The target is an acyl-CoA thioesterase from Coriobacteriia, possibly one domain of a larger protein: MIGCYDIDVRYGETDSMGVVYHGNYALYFEDARTKFLAELGFSYADMERDGLMAPIVELNVSYRTPLRYGDVARVVVYISKLTPVRVTYAYEVYRKGMDVASEKPCATGETTVCCVDASTFQPVSMKRATPALYERYVQAKRDADAQRGAEGSGVSSCGRGERNGVAQS

The starting binder is a nanobody, numbered sequentially along its chain rather than by an antibody scheme: EVQLLESGGGLVQPGGSLRLSCAASGRTVSELILAWFRQAPGKERELVSEIDDEGDTYYADSVKGRFTISRDNSKNTLYLQMNSLKPEDTAVYYCNALARDGATLYSYWGQGTLVTVSS

The target site spans strand residues V57, L82, T83, R86 and C114, loop residues P55, P84, V85, V116 and T120 to S125, and helical K127 and R128. The binder starts with CDR2 facing target T83, R86 and R128, and CDR3 facing the largely nonpolar surface around target F121. Nothing here is measured: all structures and outcomes are computed predictions.

The first trial is E50A+Y58F, and with these CDR2 mutations the binder is predicted to bind less strongly. Binder E50 forms a salt bridge with target R86 and a hydrogen bond to T83, while binder Y58 hydrogen-bonds to the target's L82 backbone. Neither new side chain can make those bonds. The variant has no reliable pose, and either mutation could be responsible.

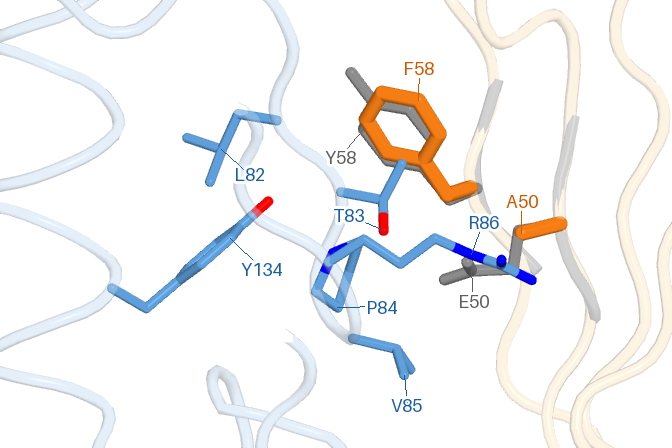
Y58F+E50A overlaid on the earlier pose near target L82, T83 and R86, with old side chains gray, new ones orange and target residues blue. These views use one predicted model apiece and draw its polar contacts as dashes; some don't hold up in repeat predictions, and the text doesn't count them.

What E50I alone does to predicted binding is weaken it. Isoleucine could plausibly sit against target V85, as the glutamate does, but it offers nothing to R86 or T83. The pose is again uncertain. Nonpolar bulk seems a poor substitute for the carboxylate.

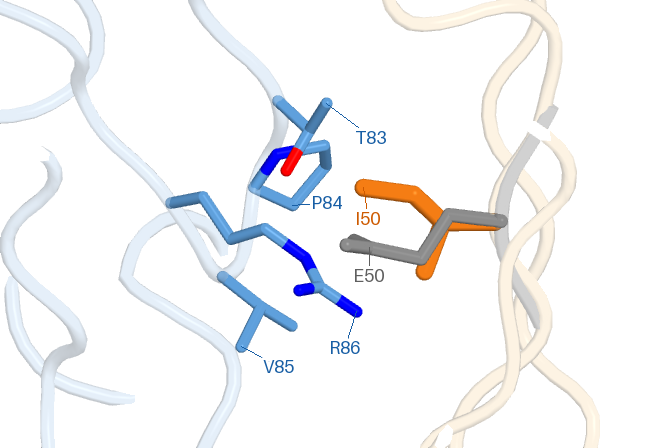
E50I overlaid on the earlier pose beside target T83, V85 and R86.

Carrying E50K+D52N+R100Y, the binder underperforms the working design, still the starting sequence, in predicted binding. Lysine would put a positive charge beside target R86, asparagine gives up a salt bridge to target R128, and tyrosine replaces the CDR3 arginine that bonds to the target's T120 backbone. Charge repulsion is a plausible cause, but no dependable pose confirms it.

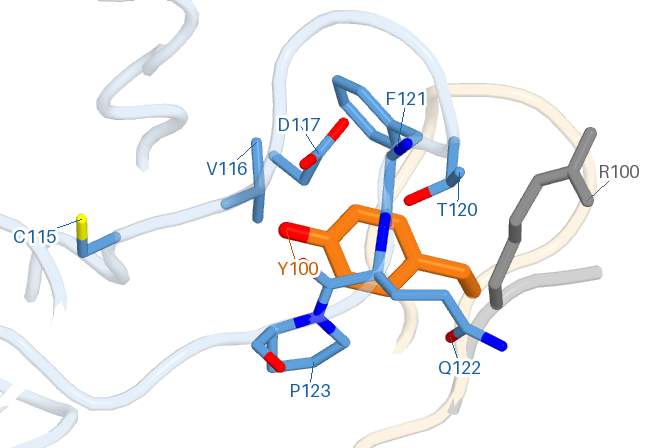
R100Y overlaid on the earlier pose near target T120, F121 and Q122.

With Y58R+R100L, the binder is expected to hold the target less tightly. The aromatic ring lying against target T83 and P84 becomes a flexible cation, and leucine lacks the arginine's hydrogen bond to the target's T120 backbone. The variant cannot be placed reliably, and the two effects cannot be separated.

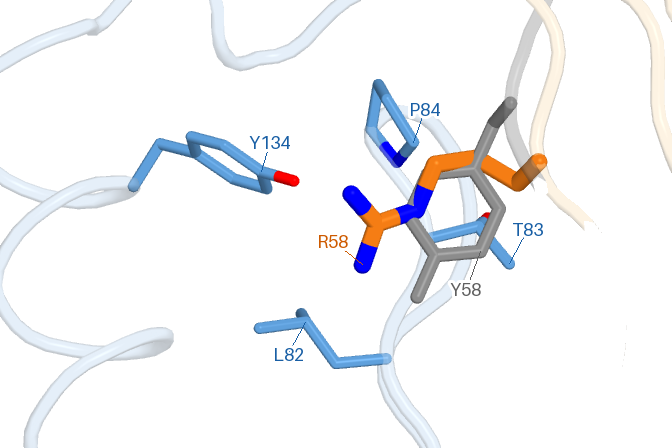
Y58R beside target L82, T83 and P84.

The modelled effect of L105F is to weaken binding. This CDR3 leucine nestles among target V57, C114, F121 and P123. Phenylalanine is also hydrophobic, but larger and more rigid, so shape probably matters here as well as nonpolar character. Its actual placement is unresolved.

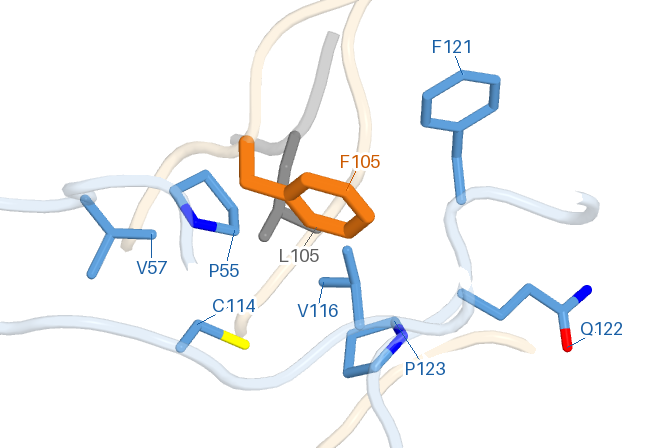
L105F among target V57, C114, F121 and P123.

The variant carrying D52S+A99G+R100A outperforms the working design in predicted binding and replaces it. Binder A100 trades the arginine's bond to target T120 for a backbone hydrogen bond to Q122 and keeps contact with F121, while binder G99 now grazes Q122 and P123. Smaller residues may let CDR3 settle closer.

In CDR2, positions 52 and 53 lose their salt bridges to target R128, and binder D56 gains a hydrogen bond to S125. In the framework, E44 no longer sits near the like-charged target E110, and R45 loses a backbone bond to target K81. No one mutation can take the credit.

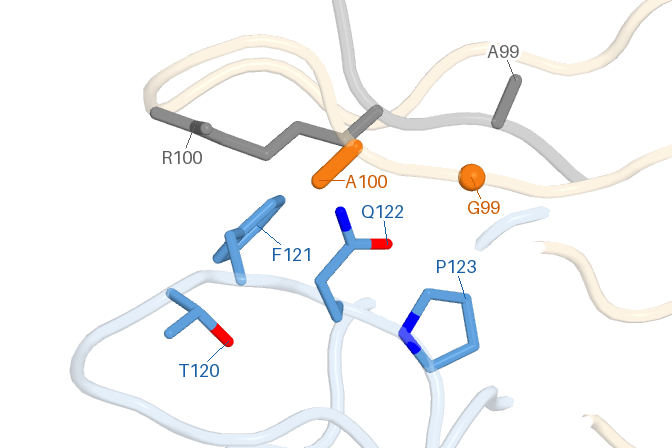
R100A+A99G beside target T120, F121, Q122 and P123.

With I33V+T104Q, the binder is predicted to bind more strongly, and both mutations are carried forward. In CDR1, valine touches target V85 and P123 just as isoleucine does. In CDR3, glutamine only brushes target F121, like the threonine before it. These contacts do not explain the gain.

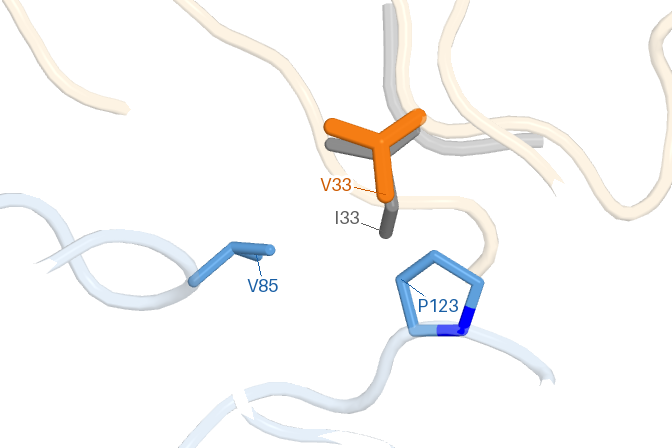
I33V beside target V85 and P123.

What D56N+N96R+G102Y does to computed binding is weaken it greatly. Binder D56 loses the charge that pairs with target R128. An arginine replaces the CDR3 asparagine that hydrogen-bonds to target R86, inviting repulsion, and a bulky ring replaces a glycine skimming target T120 and F121. Any of these could matter, and no trustworthy pose emerges.

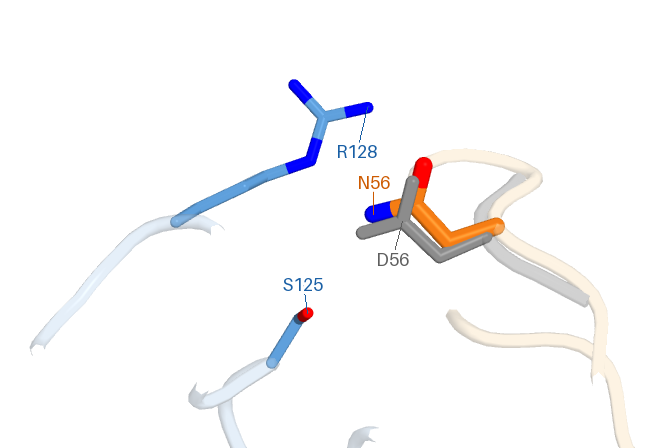
D56N overlaid on the earlier pose beside target S125 and R128.

Carrying L98I, the binder falls behind the working design in predicted binding. The CDR3 leucine touches target C114 and P123, whereas isoleucine meets R86, as binder F37 now does too. Moving the branch closer to the backbone apparently costs a nonpolar fit that the new contacts do not repay.

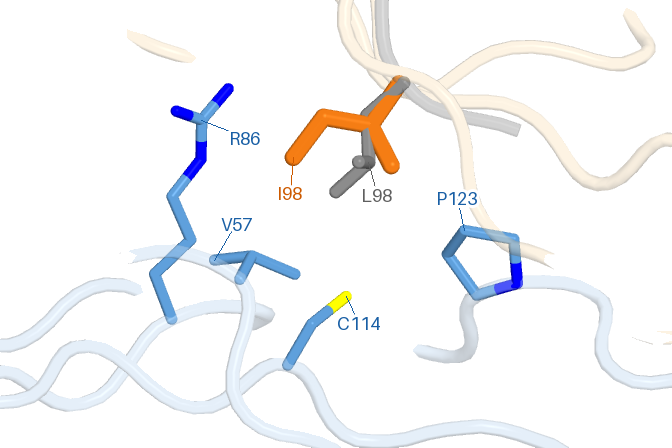
L98I among target V57, R86, C114 and P123.

With S52R+D56W, the binder is expected to bind far less strongly. Tryptophan removes the aspartate's salt bridge to target R128 and its hydrogen bond to S125. Arginine replaces a small serine that just reaches target V85, adding positive charge near R128. Crowding and charge are both plausible causes, though the pose is undetermined.

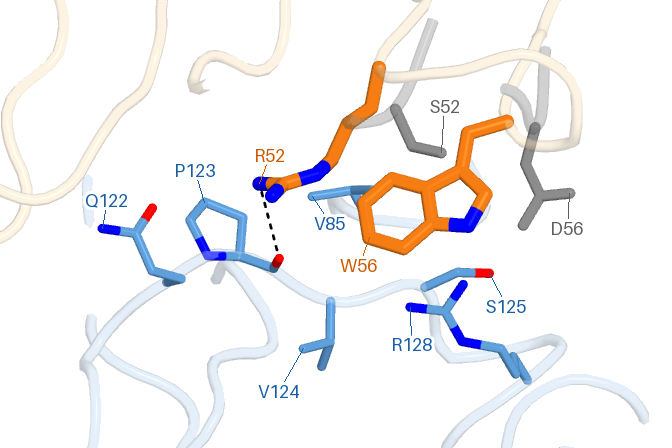
D56W+S52R near target V85, S125 and R128.

The predicted effect of E50L+L105K is to weaken binding sharply. Leucine cannot pair with target R86, and lysine would bring a charge into the nonpolar patch of target V57, C114, V116, F121 and P123. Both fit the earlier losses at these positions, but the variant has no settled pose and neither mutation is isolated.

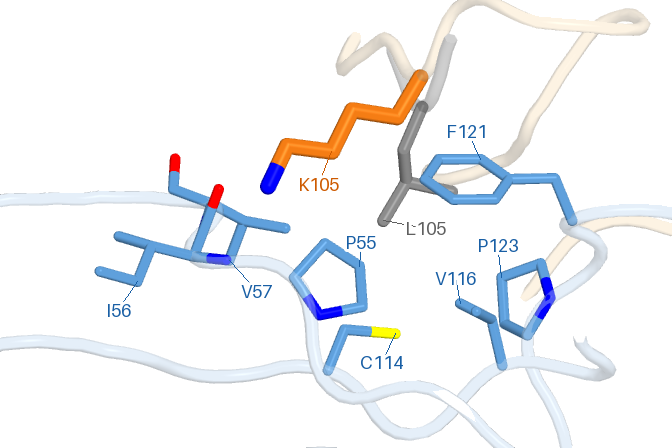
L105K overlaid on the earlier pose among target V57, V116, F121 and P123.

Carrying D53S, the binder outperforms the working design in modelled binding, and the mutation is kept. The aspartate no longer has its salt bridge to target R128, and either side chain only grazes P123. The differences lie nearby: binder E54 gains contact with target V124 and S125, while binder E50 loses touch with V85. Shedding an unpaired charge may help this acidic loop seat itself.

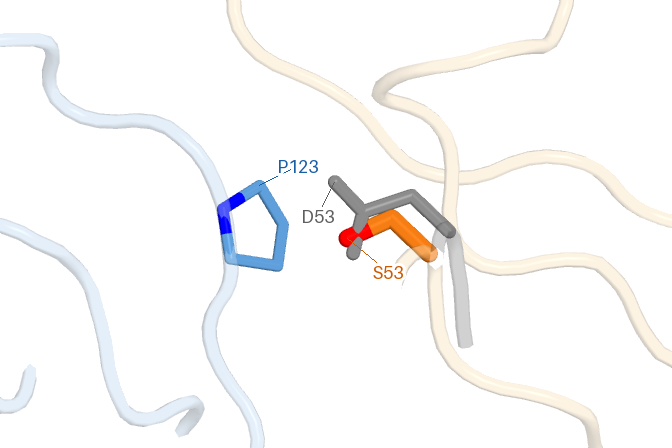
D53S near target P123.

With D56Y+Y58T, the binder is predicted to bind much less strongly. Tyrosine at 56 lies against target P84, S125, K127 and R128, but lacks the aspartate's hydrogen bond and salt bridge. Threonine at 58 keeps target T83 and adds P84. Binder E54 forms a salt bridge to R128 but loses its backbone bond there and its packing against S125. Surface contact seems not to make up for the lost polar bonds, though the missing ring at 58 may also count.

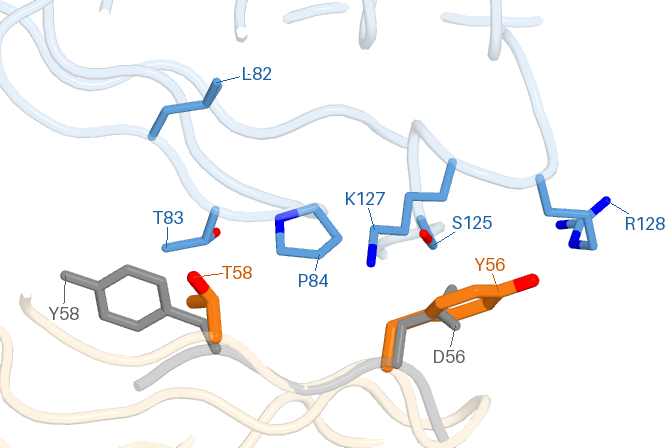
D56Y+Y58T near target T83, P84, S125 and R128.

What T28S+E31G+Y106R does to predicted binding is leave it about as is, and the mutations are not kept. Binder positions 28 and 106 make no lasting target contact either way. In CDR1, glycine gives up the E31 hydrogen bond to target Q122. Binder A100 also loses its bond to Q122, and binder L98 its contact with P123. These contacts appear dispensable here, unless something offsets their loss.

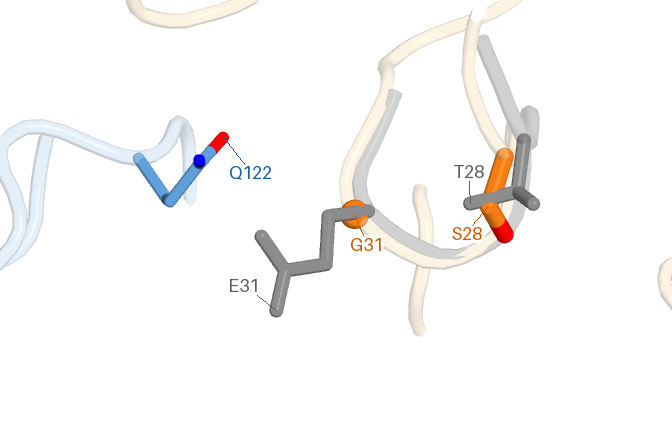
E31G+T28S, with target Q122 shown.

The variant carrying S52D+A100R+Q104T underperforms the working design in computed binding. All three mutations restore starting residues. Binder D52 regains its salt bridge to target R128, R100 bonds to the T120 backbone instead of Q122, and T104 still only brushes F121. Contacts return around target T83 to V85, but binder E54 loses its hold on V124 and S125. An added salt bridge evidently does not guarantee a better prediction.

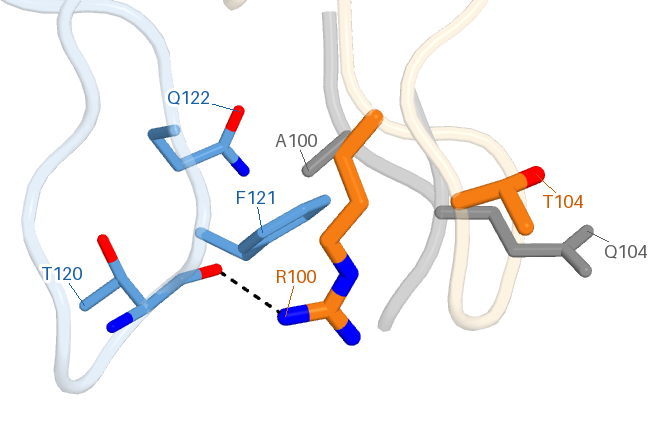
A100R+Q104T beside target T120, F121 and Q122.

With T57V+Y58F+G99L, the binder is expected to bind far more weakly. Phenylalanine at 58 touches target T83 and P84, but V57 and L99 lose the light target contacts of their predecessors. Binder E31 and A100 lose their bonds to target Q122, and binder L98 shifts from P123 toward R86. Leucine at 99 may disturb CDR3, but similar contact losses cost little in the E31G variant, so the contacts leave the size of this drop unexplained.

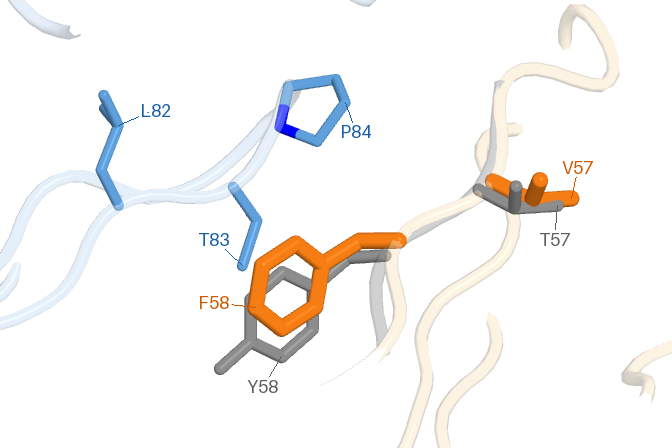
Y58F+T57V beside target L82, T83 and P84.

The modelled effect of Y58V alone is to weaken binding greatly. Valine keeps the tyrosine's contact with target T83 and adds P84, and binder L98 gains R86, yet binder E54 loses its packing against V124 and S125. Tyrosine may help position CDR2 as a whole, which would fit the poorer predictions for variants with arginine, threonine or phenylalanine here.

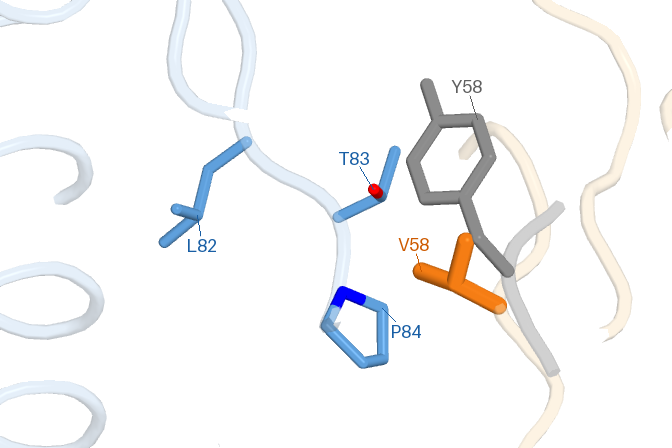
Y58V beside target L82, T83 and P84.

Carrying D56P+G99L+L105F, the binder falls far short of the working design in predicted binding. Proline removes the aspartate's bonds to target S125 and R128 and constrains the backbone. Leucine adds bulk near target Q122 and P123, and phenylalanine repeats a mutation disfavored on its own. With no credible pose, the blame cannot be divided.

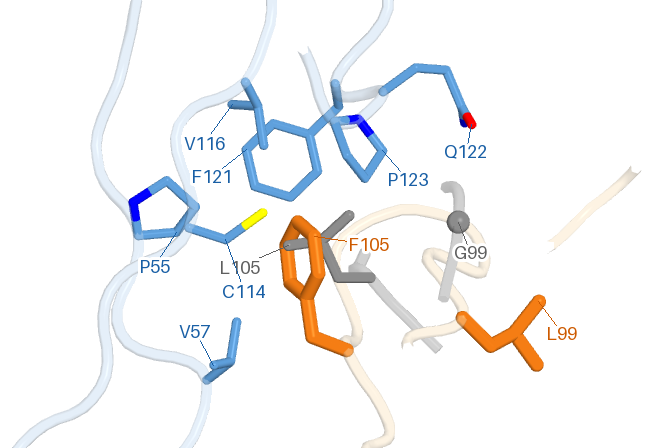
L105F+G99L near target V57, F121, Q122 and P123.

The best design overall carries I33V+D52S+D53S+A99G+R100A+T104Q. It has a confidently modelled interface and is predicted to bind far better than the start: EVQLLESGGGLVQPGGSLRLSCAASGRTVSELVLAWFRQAPGKERELVSEISSEGDTYYADSVKGRFTISRDNSKNTLYLQMNSLKPEDTAVYYCNALGADGAQLYSYWGQGTLVTVSS

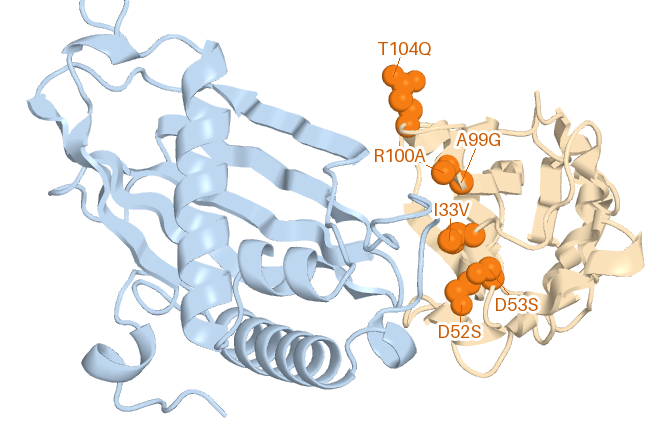
The final complex, with the target pale blue, the binder pale orange and side chains that differ from the start as orange spheres.

Against this target, the predictions favor acidic side chains placed to meet its arginines: binder E50 at R86 and T83, and binder D56 at R128 and S125. Binder N96 adds a neutral hydrogen bond to R86, and binder E54 lies along V124 and S125. The target's nonpolar patch around C114, F121 and P123 suits leucines at binder 98 and 105, with V33 alongside, and tyrosine is preferred at binder 58, over target T83. The best design has small residues at 52, 53, 99 and 100, though only D53S is tested alone.

The predictions argue against removing the acids at 50 or 56, replacing Y58, reshaping either leucine, or bringing positive charge toward target R86 and R128. The evidence is clearest at 50, 58, 98 and 105, where single mutations lower predicted binding; 56 and 96 change only in combination. More acid is not automatically favored, since the best design does without the starting aspartates at 52 and 53.